The starting design is a nanobody that rests all three of its CDR loops against bacterial large ribosomal subunit protein uL23.

Target: MRPVHEIIHRAVVTEKSVMERAHSRYAFEVASDASKPVIRQAVEDFFKVNVVSVRTIKVPEKKRRFGRYPGKKPVWKKAIVTLKEGQKIEMLEAE

Starting nanobody: EVQLVESGGGVVQPGGSLRLSCAASGFTYSIIFSYWYRQAAGIERELIASITSGGATYYVDSVKGRFTISRDNSENTMYLQMNSLRAEDTGLYYCARRPFPIGPRPRREEYWGQGTLVTVSS

Folding the sequences together gives this model.
Amino acid sequence: MRPVHEIIHRAVVTEKSVMERAHSRYAFEVASDASKPVIRQAVEDFFKVNVVSVRTIKVPEKKRRFGRYPGKKPVWKKAIVTLKEGQKIEMLEAE
Amino acid sequence: EVQLVESGGGVVQPGGSLRLSCAASGFTYSIIFSYWYRQAAGIERELIASITSGGATYYVDSVKGRFTISRDNSENTMYLQMNSLRAEDTGLYYCARRPFPIGPRPRREEYWGQGTLVTVSS
């Protein structure tokens, strides 16, 4: 099993993501190779919550240079986890 | 300023036990990854155990069943209970902490103690 910090890299905090917390949805940057089941387990273990669904989205970085690209584009993977109704990750609210 | 101070190291016979402590001060983050690393002579520093704010633990295979990482409820002090110590457990033990990054694009921060020496004499 991988340490949680290798799976969950940061919490995403935008106006939209904060509003979605009222619906028990939380956004994270996650490892690009992390599958939905791996993300679910990591979030449940890290925050002691029940995750009912995980959605993943590849998000392009907006910082680019013209000309030749390296072998890979700078993208990151976003996971949107939905918690069991009534559950919250209050530790994220402190920041 | 953030400071981490290890204590509890010493000399112990094989099969013995030690409890290491890591006291943190100046830490204002609510969500923290906490770690114990060790470094034996001539070897790179290796992660041996970790604990999250939510209590999720990780152990490297060589210490599973012998070492237990824990912390107090305030998250100011973390511990490593080391049982059934062996000669190969001899080394310098470091605690480390990393705040969980919370956007917008926080700095990745990592804090280390100066280490506490554990010697298992044969």
């Amino acid at each position: 099993m991988r340490p949680v910090h290798e799976i969950i890299h940061r919490a995403v905090v935008t106006e939209k993501s904060v509003m979605e917390r009222a619906h028990s949805r939380y956004a994270f940057e996650v490892a690009s190779d992390a599958s939905k089941p791996v993300i679910r387990q990591a979030v449940e273990d890290f925050f002691k919550v029940n995750v009912v669904s995980v959605r993943t989205i590849k998000v392009p970085e907006k910082k680019r240079r013209f000309g030749r690209y390296p072998g890979k584009k700078p993208v990151w993977k976003k996971a949107i986890v939905t918690l069991k109704e009534g559950q919250k990750i209050e530790m994220l609210e402190a920041e | 300023e953030v400071q981490l101070v290890e204590s509890g190291g010493g000399v112990v016979q094989p099969g013995g036990s030690l409890r290491l402590s890591c006291a943190a001060s100046g830490f204002t983050y609510s969500i923290i990854f906490s770690y114990w690393y060790r470094q034996a002579a001539g070897i790179e520093r290796e992660l041996i155990a970790s604990i999250t704010s939510g209590g999720a633990t990780y152990y490297v295979d060589s210490v599973k069943g012998r070492f237990t990482i824990s912390r107090d409820n305030s998250e100011n002090t973390m511990y490593l209970q080391m049982n059934s110590l062996r000669a190969e457990d001899t080394g310098l033990y470091y605690c480390a902490r990393r705040p969980f990054p919370i956007g917008p694009r926080p700095r990745r921060e990592e804090y280390w103690g100066q280490g506490t020496l554990v010697t298992v004499s044969s």

Numbering is sequential along each chain. In CDR1, Ile31, Phe33 and Tyr35 cover the target's helical Val4, His5, Phe46, Met91 and Leu92, with CDR2 alongside. In CDR3, Phe100 sits in a largely hydrophobic pocket, while Pro101 and Gly103 form backbone hydrogen bonds with target Ala11.

All structures and binding effects here, however plausible, are computed rather than measured. Each candidate is compared with the baseline, the best design so far, and its mutations are kept only where stated.

What does T52W do in CDR2?

Prediction: It is expected to hurt binding. Thr52 lies against target Phe46, and with tryptophan the nanobody has no reliable placement. The large indole probably needs more room than is available.

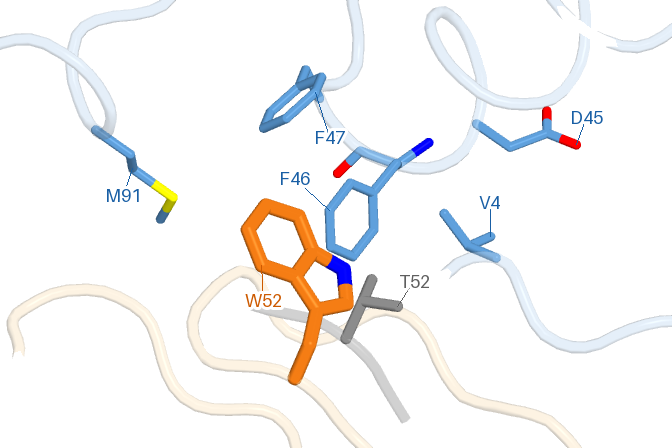
T52W is shown near target Val4 and Phe46, with the old side chain gray, the new one orange and target residues blue. In every panel, a dashed line is a polar contact in that particular model; the discussion ignores those that don't recur across predictions.

How do S30W in CDR1 and G54D in CDR2 fare together?

Prediction: Predicted affinity is far lower. Ser30 grazes target Met91, and Gly54 skims target Phe46 and Lys48. The candidate's binding mode is uncertain, and either added side chain could be crowding the interface.

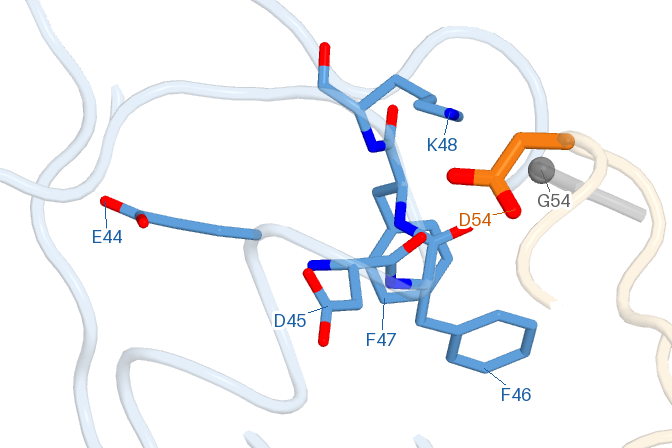
G54D is laid onto the baseline's pose near target Asp45, Phe46 and Lys48.

What about S30P with S53W?

Prediction: Predicted affinity is essentially unchanged. Both serines touch the target only lightly, whereas Pro30 rests on target Met91 and Trp53 on target Phe46 and Met91. Binder Gly54 also gains a backbone hydrogen bond to target Lys48. Why the extra contacts bring no advantage is unclear.

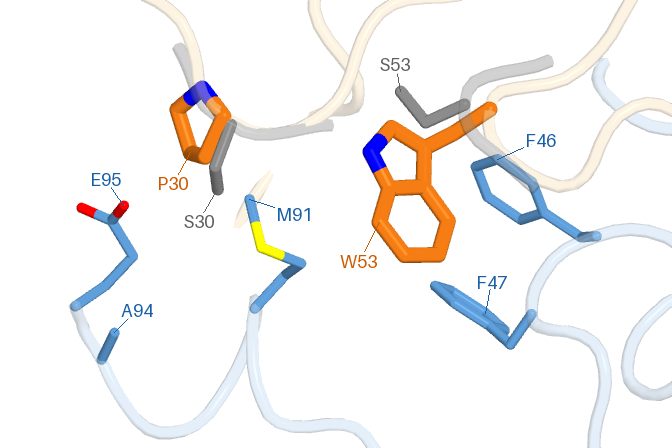
S30P and S53W appear with target Phe46 and Met91.

Does I102L in CDR3 make a difference?

Prediction: It is predicted to weaken binding greatly. Ile102 fits against target Ala11 and Leu92, between the two binder residues that hydrogen-bond to the Ala11 backbone. Leucine yields no dependable complex. It has the same size but branches farther from the backbone, so shape seems to matter.

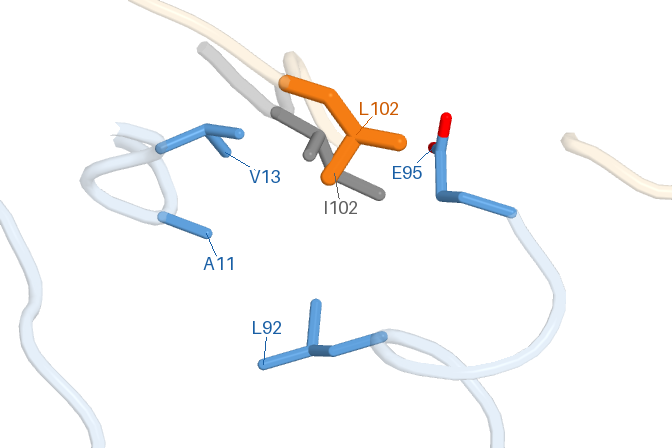
I102L is shown beside target Ala11 and Leu92.

What follows from F100I in the same loop?

Prediction: Predicted affinity decreases sharply. Phe100 reaches target Ile8, Arg10, Ala11, Phe28, Phe46 and Leu92. With isoleucine no clear binding mode emerges, probably because a shorter, branched side chain cannot replace a flat ring among aromatic neighbours.

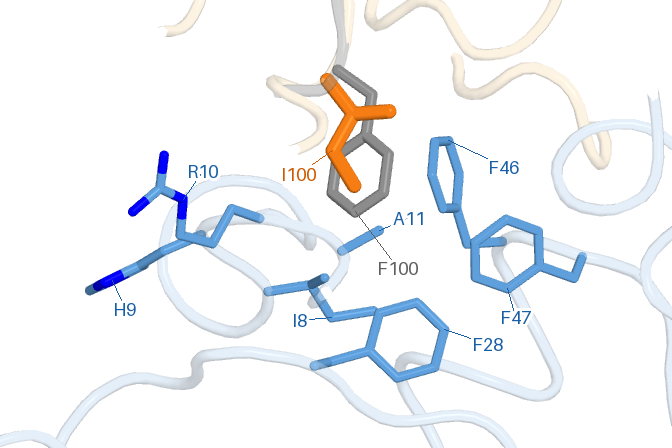
F100I appears among target Ile8, Phe28 and Phe46.

What happens with I102E?

Prediction: This mutation is expected to hurt binding severely. It puts a carboxylate where isoleucine meets the target's nonpolar Ala11 and Leu92. The resulting pose is uncertain, but burying a charge there is probably costly.

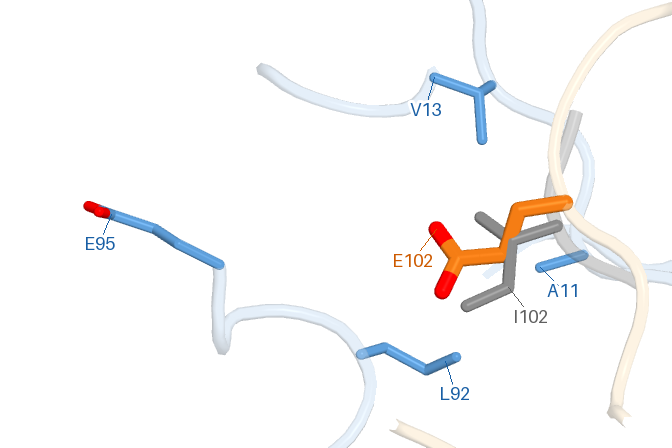
I102E is drawn with target Ala11, Leu92 and Glu95.

How does I31R in CDR1 compare?

Prediction: Predicted affinity is much lower. Ile31 occupies the hydrophobic patch of target Phe46, Met91 and Leu92, and the arginine variant cannot be placed reliably. That patch likely offers too little in return for stripping water from a charged group.

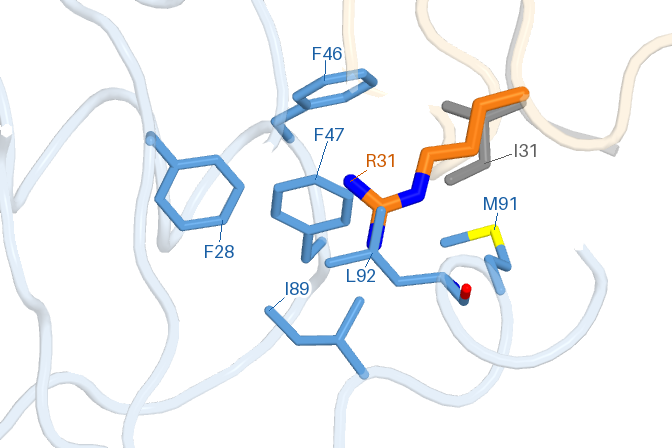
I31R is laid onto the baseline's pose near target Phe46, Met91 and Leu92.

What is the effect of I102Y?

Prediction: Binding is predicted to weaken markedly. Isoleucine's fit against target Ala11 and Leu92 gives way to an ill-defined complex. Tyrosine may be too bulky, though the leucine and glutamate results point to a broader need for isoleucine's particular shape.

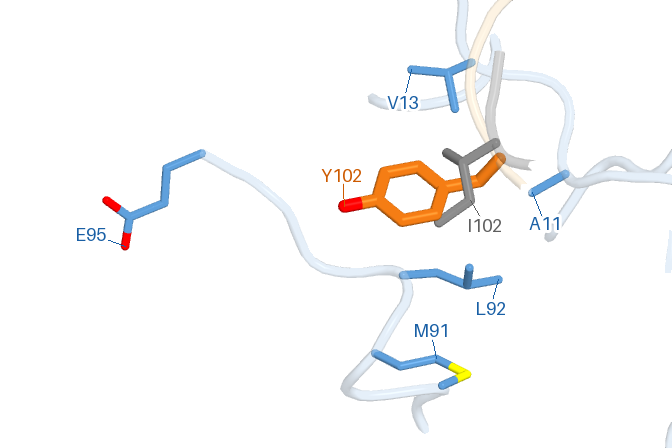
I102Y is shown near target Ala11, Val13 and Leu92.

What comes of pairing G54S in CDR2 with R98S in CDR3?

Prediction: Predicted affinity decreases steeply. Gly54 only brushes target Phe46 and Lys48, as Arg98 does target His5, and the candidate has no trustworthy pose. Such light contacts explain little. Both candidates replacing Gly54 fare poorly, hinting that the loop needs glycine's flexibility, but neither isolates it.

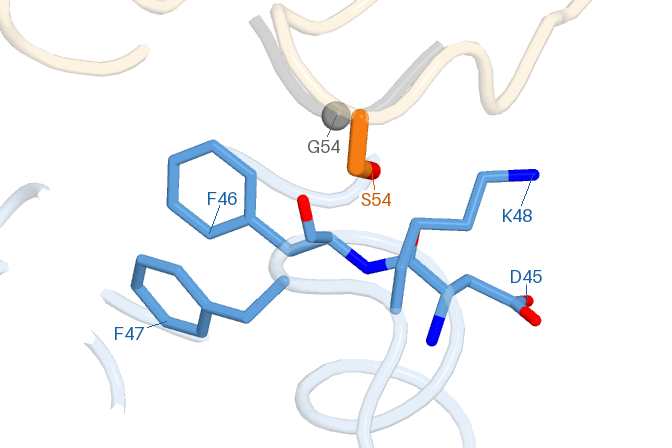
G54S is laid onto the baseline's pose beside target Phe46 and Lys48.

How does I31L fare alongside P106A in CDR3?

Prediction: Predicted affinity is higher, and both mutations enter the baseline. Leu31 keeps target Phe46, Met91 and Leu92 and adds Phe47. Ala106 forms a backbone hydrogen bond to target Arg10, where proline had no lasting contact. Binder Phe100 also reaches Phe47, while binder Pro101 leaves target His9. Fuller hydrophobic packing, the new bond or both may be responsible.

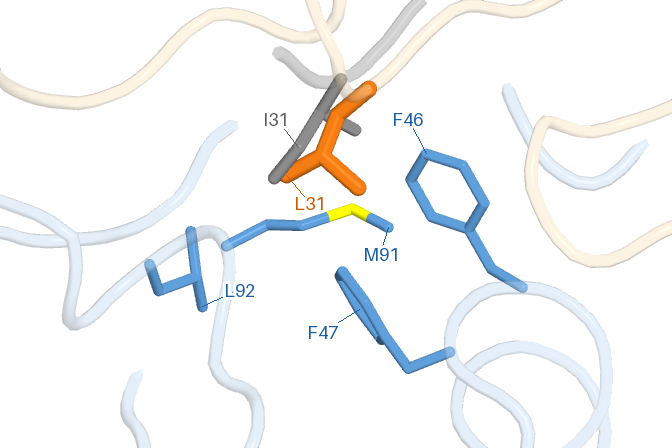
I31L appears with target Phe46, Phe47, Met91 and Leu92.

What do S30R and R105D do together?

Prediction: Expected binding stays about level. Arg30 lies against target Met91, as serine does in the current baseline. In CDR3, Arg105 grazes target Arg10, while Asp105 makes no consistent contact. Both positions are probably exposed enough for water to accommodate the charges.

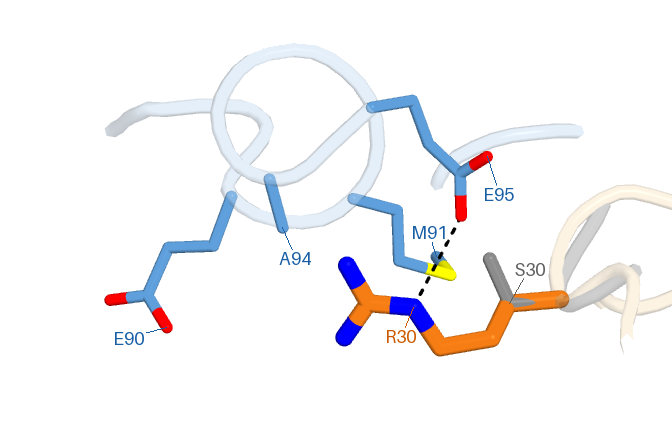
S30R is shown near target Met91 and Glu95.

What if CDR3 carries P101M and P104R?

Prediction: The pair is expected to hurt binding greatly. Pro101 rests on target Arg10 and bonds to Ala11, while Pro104 skims target Arg10 and Val13. The candidate's placement is unreliable. Losing the prolines may loosen the loop, or the new arginine may repel Arg10; the effects cannot be separated.

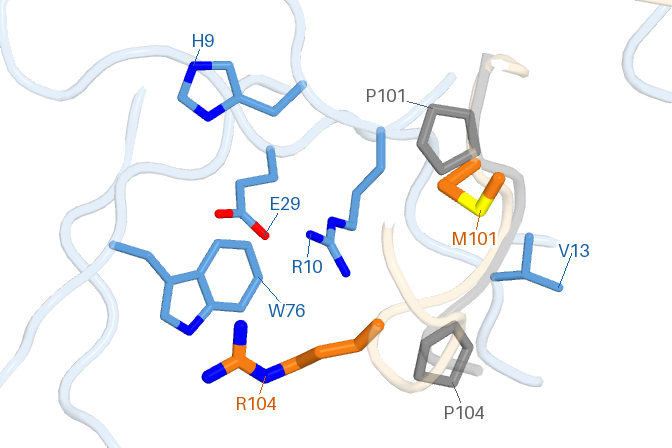
P101M and P104R are drawn with target Arg10 and Val13.

How do L31F and A56P compare with the baseline?

Prediction: Predicted affinity decreases. Phe31 stays in the hydrophobic patch but trades target Leu92 for Ile89. In CDR2, Pro56 keeps alanine's contact with target Asp45 and adds Val4. The ring may fit less well, or proline may strain its loop.

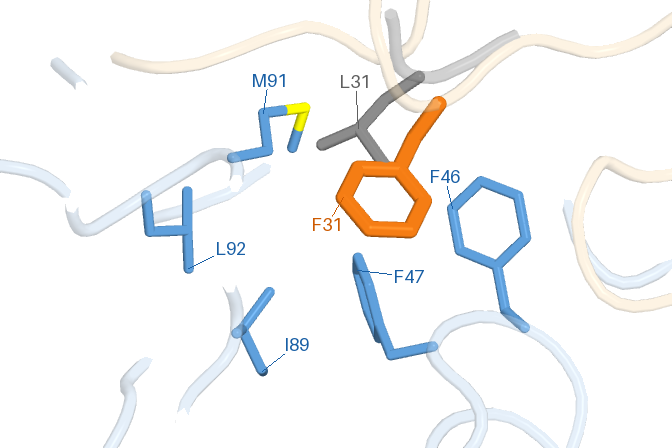
L31F appears among target Phe46, Ile89 and Leu92.

What does I32Y do in CDR1?

Prediction: It is predicted to strengthen binding greatly, and it joins the baseline. Tyrosine, like isoleucine, only brushes target Phe46, and binder Tyr35 loses its hydrogen bond to target His5. The contacts do not explain the gain. Tyr32 might support the loop's shape from within the nanobody.

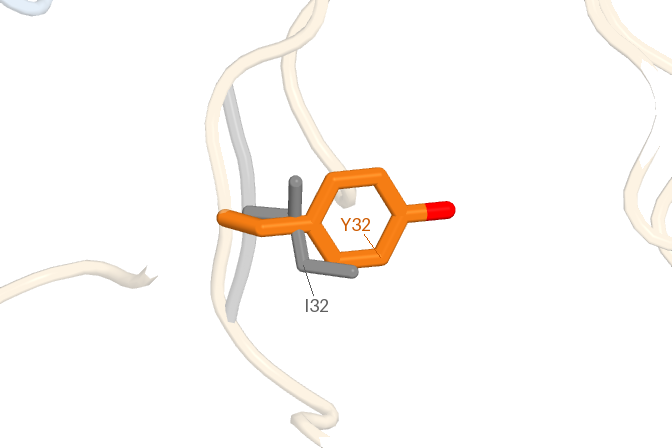
I32Y is shown with no target residue close enough to draw.

And F33W, one position along?

Prediction: Predicted affinity is far lower. Tryptophan retains phenylalanine's contacts with target Val4, His5 and Phe46. However, binder Ser30 leaves target Met91, and target Ala11 loses both its packing with binder Ile102 and its backbone bond to binder Gly103. The larger ring may push the nanobody out of position.

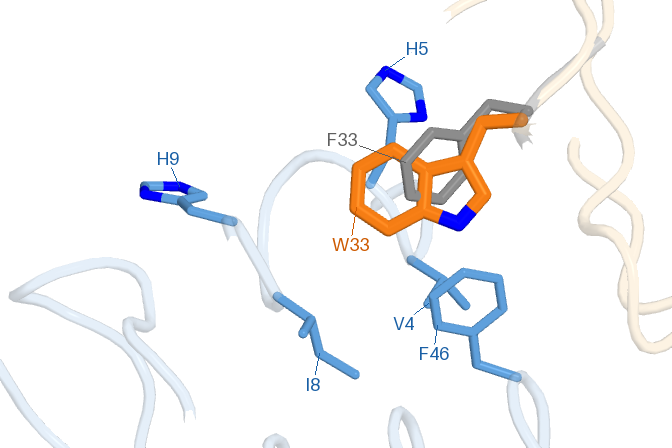
F33W is drawn beside target Val4, His5 and Phe46.

What is the effect of S30T?

Prediction: Predicted affinity holds roughly steady. Serine's packing against target Met91 becomes a glancing contact with Met91 and Glu95, consistent with a tolerant position at the interface edge.

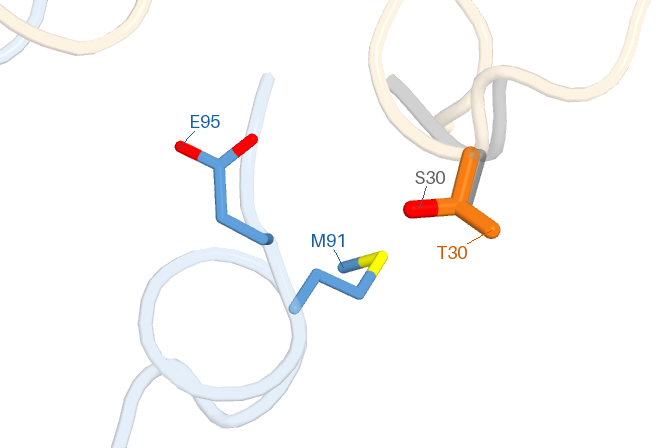
S30T appears with target Met91 and Glu95.

The best design of the series carries I31L, I32Y and P106A, with a confidently modelled interface and far higher predicted affinity than the start.

Final nanobody: EVQLVESGGGVVQPGGSLRLSCAASGFTYSLYFSYWYRQAAGIERELIASITSGGATYYVDSVKGRFTISRDNSENTMYLQMNSLRAEDTGLYYCARRPFPIGPRARREEYWGQGTLVTVSS

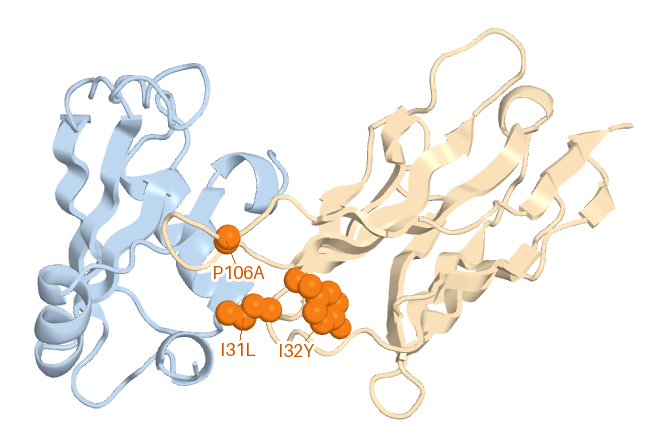
The final complex shows the target in pale blue, the binder in pale orange and side chains differing from the start as orange spheres.

For this target, the predictions favor closely fitted hydrophobic side chains beside backbone hydrogen bonds. In CDR1, that means leucine at 31 against target Phe46, Phe47, Met91 and Leu92, and phenylalanine at 33 against target Val4, His5 and Phe46. In CDR3, it means aromatic Phe100 and beta-branched Ile102, with Pro101 and Gly103 bonding to the target strand at Ala11. Binder Tyr32 is strongly favored despite little direct contact, while Ala106 is supported only together with Leu31.

Binder position 30 accepts several side chains with no predicted gain. Elsewhere on the binder, the predictions argue against arginine at 31, tryptophan at 33 or 52, isoleucine at 100, and leucine, glutamate or tyrosine at 102. They also favor keeping Gly54, Pro101 and Pro104, though that evidence comes only from paired mutations.